Researcher: The target is general stress protein CsbD, or possibly one domain of it: MSAGSARLTFTQKALRERWDDVKQQWSDQVSRDFEKNHLLPLDHQTSAAIRAMDKIAEVLHKIRQDCS

The starting binder is a nanobody, numbered sequentially along its chain: QVQLVESGGGSVQAGGSLRLSCAASGNTDSILYMGWFRQGPGKEREGVASIHPEYDVTYYTDSVKGRFTISQDNAKNTIYLQMNSLKPEDTAMYFCAGSTNSLGTGLEPEDYDYWGRGTQVTVSS

Modelled complex:
Amino acid sequence: MSAGSARLTFTQKALRERWDDVKQQWSDQVSRDFEKNHLLPLDHQTSAAIRAMDKIAEVLHKIRQDCS
Amino acid sequence: QVQLVESGGGSVQAGGSLRLSCAASGNTDSILYMGWFRQGPGKEREGVASIHPEYDVTYYTDSVKGRFTISQDNAKNTIYLQMNSLKPEDTAMYFCAGSTNSLGTGLEPEDYDYWGRGTQVTVSS
Repeated sequence: MSAGSARLTFTQKALRERWDDVKQQWSDQVSRDFEKNHLLPLDHQTSAAIRAMDKIAEVLHKIRQDCS
Repeated sequence: QVQLVESGGGSVQAGGSLRLSCAASGNTDSILYMGWFRQGPGKEREGVASIHPEYDVTYYTDSVKGRFTISQDNAKNTIYLQMNSLKPEDTAMYFCAGSTNSLGTGLEPEDYDYWGRGTQVTVSS
């Protein structure tokens, strides 16, 4: 039921870690523009998706408990 | 090593406004994201608004969009939350938070490393 959100969370944190590594070696206006315009919005949208998946899983779990 | 101090909380009638401030001190160069969170009675702490100071990128939870505005004072390591059109459901302890993560999502409490002690906001009908 919630395995999908756990995998997405893991991937999000892996991306954060990789980006921190990249920034140690690449820090110019191009890398800052990429972070601002692409990575920050992606990270925000990913977190919103994880929250929505967890909320849906909670609702489905409650429905199955009520039918048991 | 970083200290966050909130101020500006209080009681107000529904429809009113409040402005919260959060001043950061100590090793503030390590903070890459700042945000406001709130926790109502018997509820989990939830993200309200966040700002990435370098890029001036902001995010808001849906329930406050159009009513709340996060902003910063670049010279003072201070962020603000202007809260307009307040509703009783906005009643909560409001916390300032700071993150050392370059991509921290802004609205998830687990992504923040430093927390203030909170300031109470009470909105009566």

Modeller: All structures and effects on binding here are computed, with nothing measured in an assay.

Researcher: What happens with phenylalanine in place of Leu103 and valine in place of Thr105, both in the binder's CDR3?

Modeller: The pair is predicted to improve binding and becomes the parent sequence. Phe103 keeps leucine's contacts with the target's Arg16, Trp19, Glu35, Leu39 and Leu40, and also reaches Asp43. Position 105 trades a backbone hydrogen bond to target Asp43 for nonpolar contact with Leu40, which binder His52 leaves. Extra hydrophobic burial may help, but neither mutation can be credited alone.

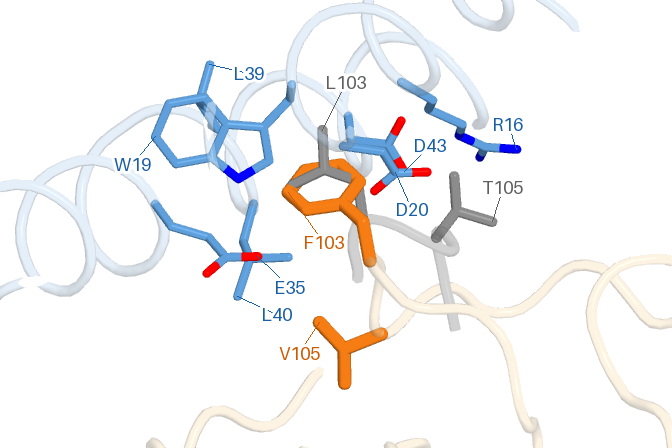
Phe103 and Val105 near target Trp19, Leu40 and Asp43, with old side chains gray, new ones orange and target residues blue. In every panel, a dashed line is a polar contact in that particular model; the text follows the consensus of the predictions, so the two can differ.

Researcher: And alanine in place of Ser102, in the same loop?

Modeller: Predicted affinity falls sharply. Ser102 hydrogen-bonds to the target's Asp20 and, through a backbone bond, to Lys23. Alanine lacks the hydroxyl, and the variant has no reliable docked position, suggesting that the polar link to Asp20 matters.

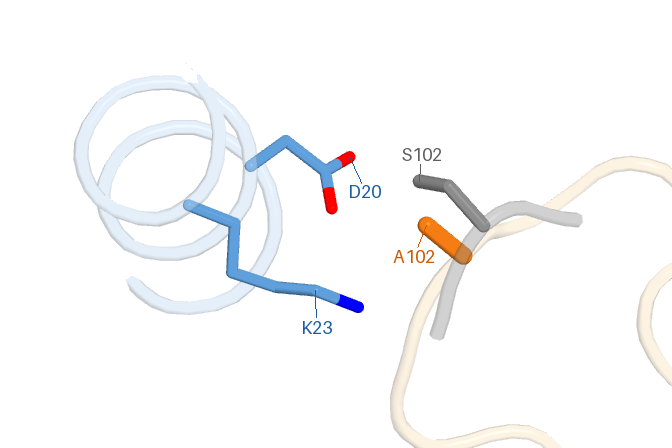
Alanine in place of Ser102, beside target Asp20 and Lys23.

Researcher: What about isoleucine in place of Val57 and leucine in place of Tyr59, in CDR2, with isoleucine in place of Phe103?

Modeller: This is a much poorer predicted binder. In the parent, Val57 touches the target's Lys36, Tyr59 rests against His44, and Phe103 occupies the patch around Trp19. Beta-branched isoleucine may fit that patch badly, but with several mutations and an uncertain complex, the cause stays open.

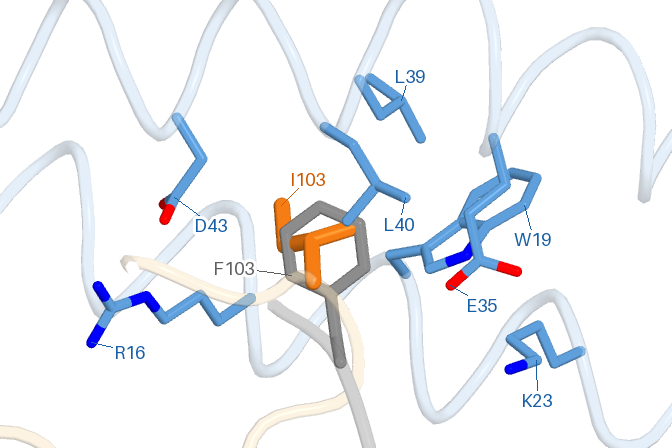
Isoleucine in place of Phe103, near target Trp19, Leu39 and Leu40.

Researcher: Suppose leucine in place of Tyr59 comes with isoleucine in place of Val105?

Modeller: The variant underperforms badly in silico and finds no clear binding mode. It removes the ring lying against target His44 and enlarges the side chain beside Leu40. Both variants with Leu59 fare poorly, hinting that tyrosine is useful, though neither isolates it.

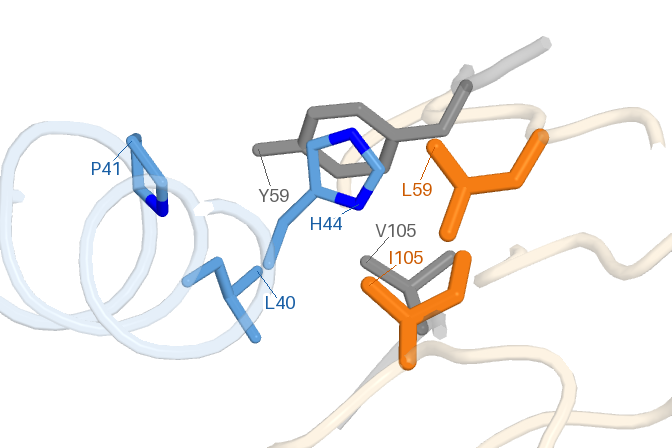
Leu59 and Ile105 with target Leu40, Pro41 and His44.

Researcher: How does serine in place of Asp111, in CDR3, fare?

Modeller: It is predicted to impair binding severely, leaving the docking uncertain. Asp111 forms a salt bridge with the target's Arg16. Serine is shorter and neutral, so the lost charge pairing is the likely cause.

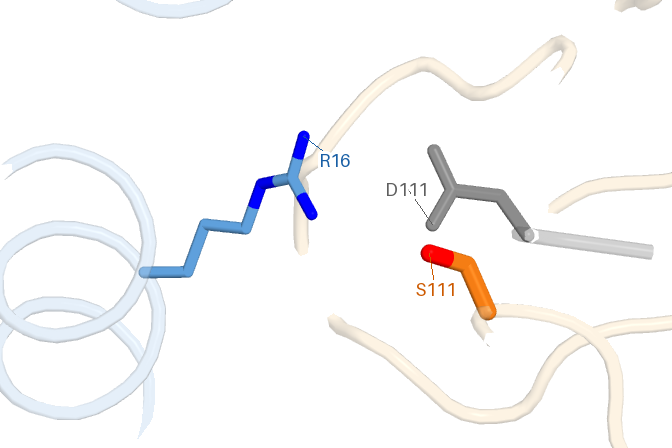
Serine in place of Asp111, next to target Arg16.

Researcher: And aspartate in place of Val105?

Modeller: Predicted affinity rises, and this becomes the parent sequence. Where valine touched the target's Leu40, aspartate forms a salt bridge with Arg51, hydrogen-bonds to His44 and contacts Ser47. That polar, basic stretch of helix plausibly suits a carboxylate. The binder also shifts: its His52 and Val57 meet target Leu40 and its Tyr59 bonds to that residue's backbone, while Phe103 leaves Trp19 and Glu35 to lie against Lys13 and Arg16.

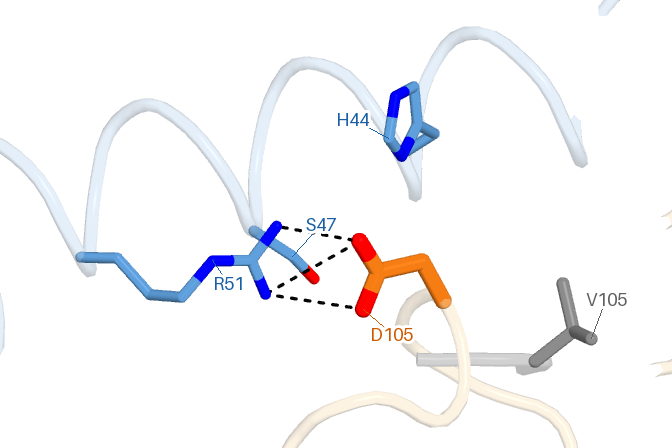
Aspartate in place of Val105 near target His44, Ser47 and Arg51, with the old binder laid onto the new pose.

Researcher: What of tyrosine in place of Phe103 with histidine in place of Asp105?

Modeller: Together they are predicted to impair binding greatly, with no dependable complex. Histidine gives up the negative charge facing target Arg51, and tyrosine adds a hydroxyl to the ring beside Lys13 and Arg16. The missing salt bridge is a reasonable suspect, but either mutation could contribute.

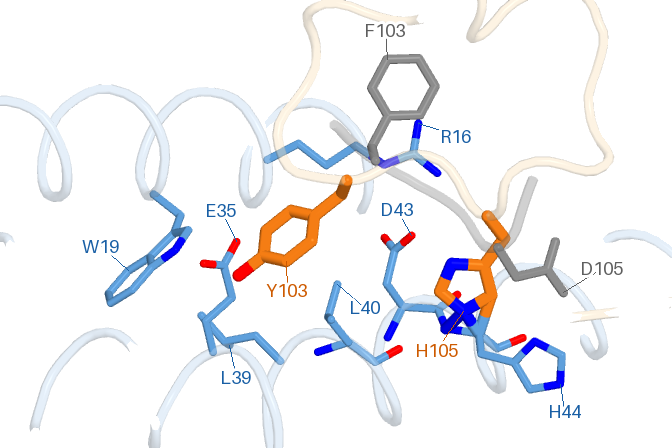
Tyr103 and His105 with target residues including Arg16, Trp19, Asp43 and His44.

Researcher: Take glycine in place of Tyr55, in CDR2, and histidine in place of Glu108, in CDR3.

Modeller: Predicted affinity drops steeply, and the binder's placement becomes unclear. Tyr55 lies among the target's Arg32, Glu35, Lys36 and Leu40 and hydrogen-bonds to Glu35, while Glu108 pairs with Arg51. The variant removes a broad ring and a salt bridge at once, so their costs cannot be separated.

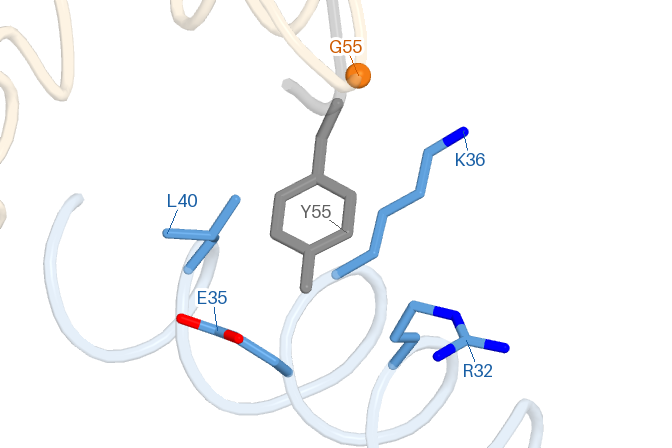
Glycine in place of Tyr55 near target Arg32, Glu35, Lys36 and Leu40, with the variant laid onto the earlier pose.

Researcher: What does arginine in place of Ser102 do?

Modeller: It makes a far poorer predicted binder, without a settled pose. In this parent, Ser102 hydrogen-bonds to target Asp20 and has a backbone bond with Arg16. A long, positive side chain may be hard to accommodate with the loop as it stands.

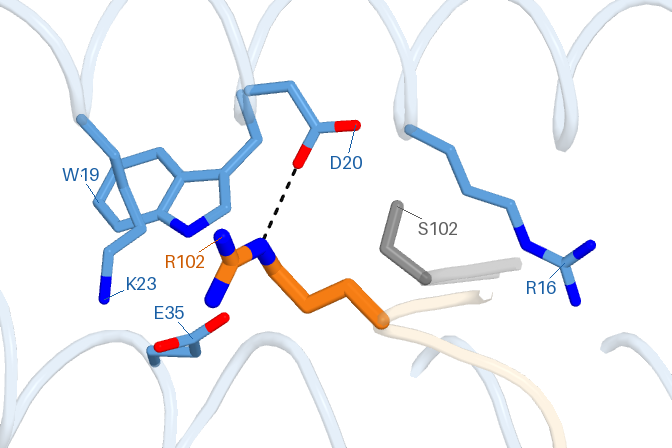
Arginine in place of Ser102, among target Arg16, Trp19, Asp20, Lys23 and Glu35.

Researcher: And asparagine in place of Tyr55 with histidine in place of Gly104, in CDR3?

Modeller: This variant heavily underperforms in silico and cannot be docked with confidence. Asparagine cannot match the ring's coverage of target Lys36 and Leu40. Gly104 makes a backbone hydrogen bond to target Asp43, and a side chain there could crowd that close approach. Either effect might be responsible.

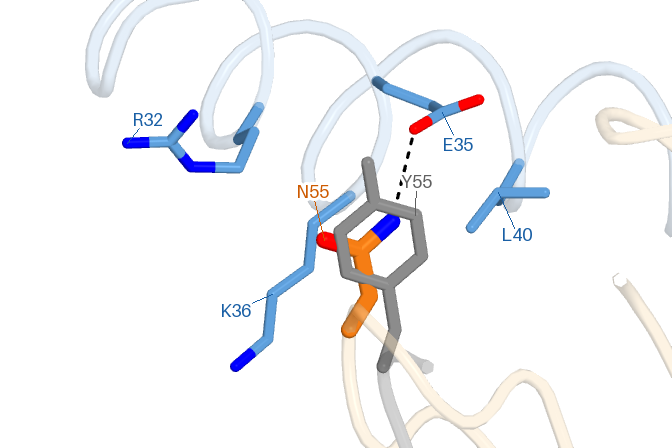
Asparagine in place of Tyr55, with target Arg32, Glu35, Lys36 and Leu40.

Researcher: How about lysine in place of Leu32, in CDR1, arginine in place of Ser102, and leucine in place of Phe103?

Modeller: The combination is a better predicted binder and is carried forward as the parent sequence. Arg102 forms a salt bridge with the target's Glu35, despite lying near the like-charged Lys23. Leu103 settles against Arg16, Trp19, Glu35, Leu39 and Leu40, and binder Asp111 pairs with Lys13 and Arg16. Binder position 32 has no steady contact before or after. Since Arg102 alone fares badly, it evidently depends on its surroundings. The smaller leucine may give it room, although a role for Lys32 cannot be excluded.

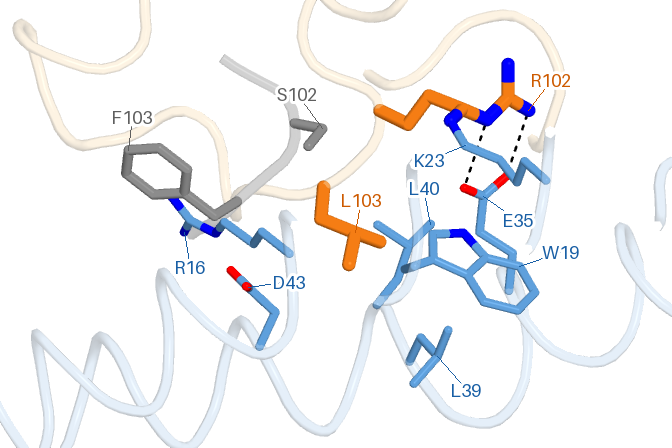
Arg102 and Leu103 with target residues including Trp19, Lys23, Glu35 and Leu40.

Researcher: What follows from glutamate in place of Arg102, methionine in place of Leu103 and aspartate in place of Gly104?

Modeller: Predicted affinity falls a long way, and no clear complex emerges. Glutamate reverses the charge facing target Glu35, aspartate puts an acid where glycine bonds to Asp43, and methionine changes the fit against Trp19. Repulsion is plausible, though no single mutation can be blamed.

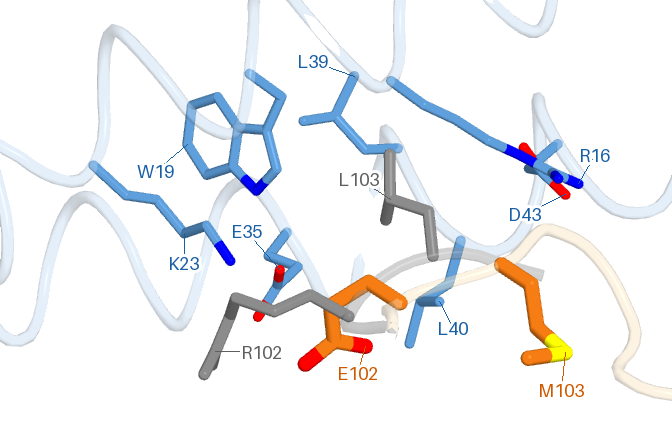
Glu102 and Met103 near target Trp19, Lys23, Glu35 and Asp43, with the variant laid onto the earlier pose.

Researcher: And phenylalanine in place of Tyr55?

Modeller: It outperforms the parent sequence in silico and replaces it. The ring still contacts the target's Arg32, Glu35, Lys36 and Leu40, but the hydrogen bond to Glu35 is gone. Elsewhere, binder Glu54 gains a salt bridge with target Arg32 and binder Asn101 a hydrogen bond to Asp20, while Leu103 loses touch with Glu35. The ring seems to be what counts, and the hydroxyl may be dispensable with Arg102 already pairing with Glu35.

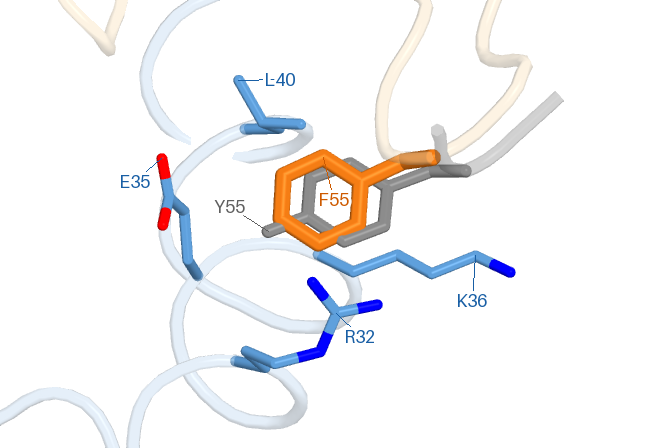
Phenylalanine in place of Tyr55, among target Arg32, Glu35, Lys36 and Leu40.

Researcher: Consider alanine in place of Val57, leucine in place of Arg102 and glutamate in place of Leu103.

Modeller: These are predicted to impair binding drastically, and the pose is unresolved. Alanine offers target Lys36 less surface, leucine cannot form a salt bridge with Glu35, and glutamate brings charge to the nonpolar Trp19, Leu39 and Leu40. Any of these could hurt.

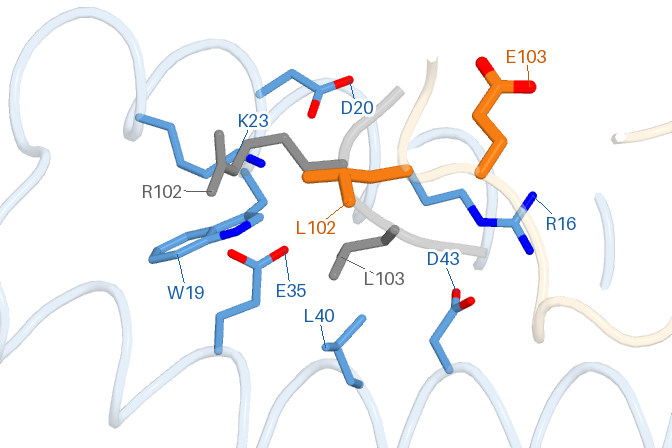
Leu102 and Glu103 with target residues including Trp19, Lys23, Glu35 and Leu40.

Researcher: What about tyrosine in place of Phe55, phenylalanine in place of Leu103 and aspartate in place of Glu110, in CDR3?

Modeller: The result is a much poorer predicted binder with no trustworthy pose. Glu110 only grazes target Lys13, and Tyr55 undoes a favorable mutation. Phe103 again sits next to Arg102, as in an earlier poor variant, so these bulky neighbors may compete for space near target Trp19.

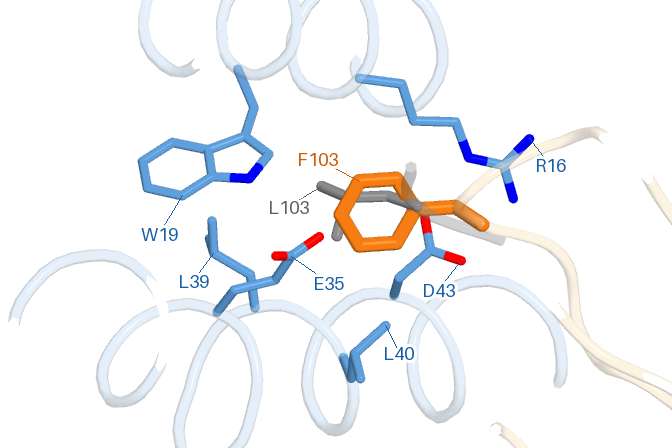
Phenylalanine in place of Leu103, near target Arg16, Trp19, Leu39 and Leu40.

Researcher: And tyrosine in place of Phe55, serine in place of Arg102 and phenylalanine in place of Leu103?

Modeller: Predicted affinity falls markedly, although this variant does dock. Tyr55 regains its hydrogen bond to target Glu35, Ser102 bonds to Asp20, and Phe103 covers leucine's patch plus Asp43. However, Arg102's salt bridge disappears, as do the hydrogen bonds from binder Asn101 and Gly104, and binder Asp105 sits close to the like-charged target Asp43. This thinner polar network may explain the drop. Lys32 is still present, so it is not enough to sustain the gains.

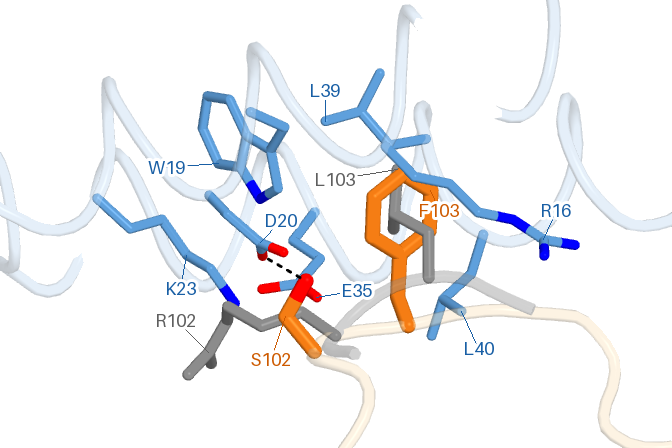
Ser102 and Phe103 with target residues including Trp19, Asp20, Lys23 and Glu35.

Researcher: What happens with threonine in place of Leu103?

Modeller: That mutation alone is predicted to impair binding severely, with no convincing docked arrangement. Leucine nestles against the target's Arg16, Trp19, Leu39 and Leu40. Threonine is shorter, beta-branched and polar, and probably leaves this largely hydrophobic patch underfilled.

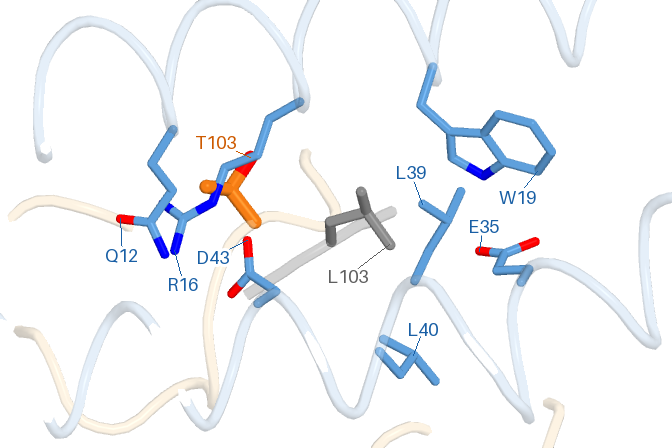
Threonine in place of Leu103 near target Arg16, Trp19, Leu39 and Leu40, with the variant laid onto the earlier pose.

Researcher: Which design comes out best overall?

Modeller: The one carrying Lys32, Phe55, Arg102 and Asp105, with the original Leu103 restored. It is a far better predicted binder than the start, and its interface is modelled with confidence: QVQLVESGGGSVQAGGSLRLSCAASGNTDSIKYMGWFRQGPGKEREGVASIHPEFDVTYYTDSVKGRFTISQDNAKNTIYLQMNSLKPEDTAMYFCAGSTNRLGDGLEPEDYDYWGRGTQVTVSS

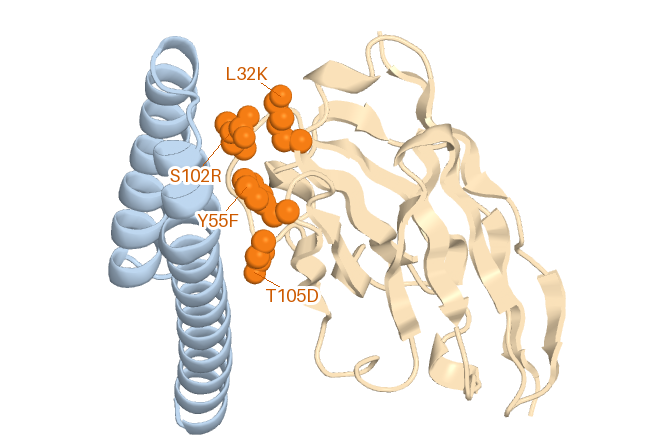
The whole final complex, with the target pale blue, the binder pale orange and side chains that differ from the start as orange spheres.

Researcher: So what does this target want from a binder?

Modeller: The predictions favor a hydrophobic center ringed by matched charges, supplied by CDR2 and CDR3. In the center, binder Leu103 fills the patch at target Trp19, Leu39 and Leu40, and an aromatic ring at 55, preferably phenylalanine in this setting, lies against Lys36 and Leu40. His52, Val57 and Tyr59 add supporting contacts.

Around them, the predictions favor binder acids facing the target's basic residues: Asp105 and Glu108 for Arg51, Asp111 for Lys13 and Arg16, and Glu54 for Arg32. The target's acids are met by Arg102 at Glu35, Asn101 at Asp20 and the Gly104 backbone at Asp43.

They disfavor a small polar residue at 103, alanine at 102, loss of the charge at 111, and Arg102 beside Phe103. Removing the ring at 55 or 59, or adding a side chain at 104, also looks risky, though those mutations appear only in combination with others.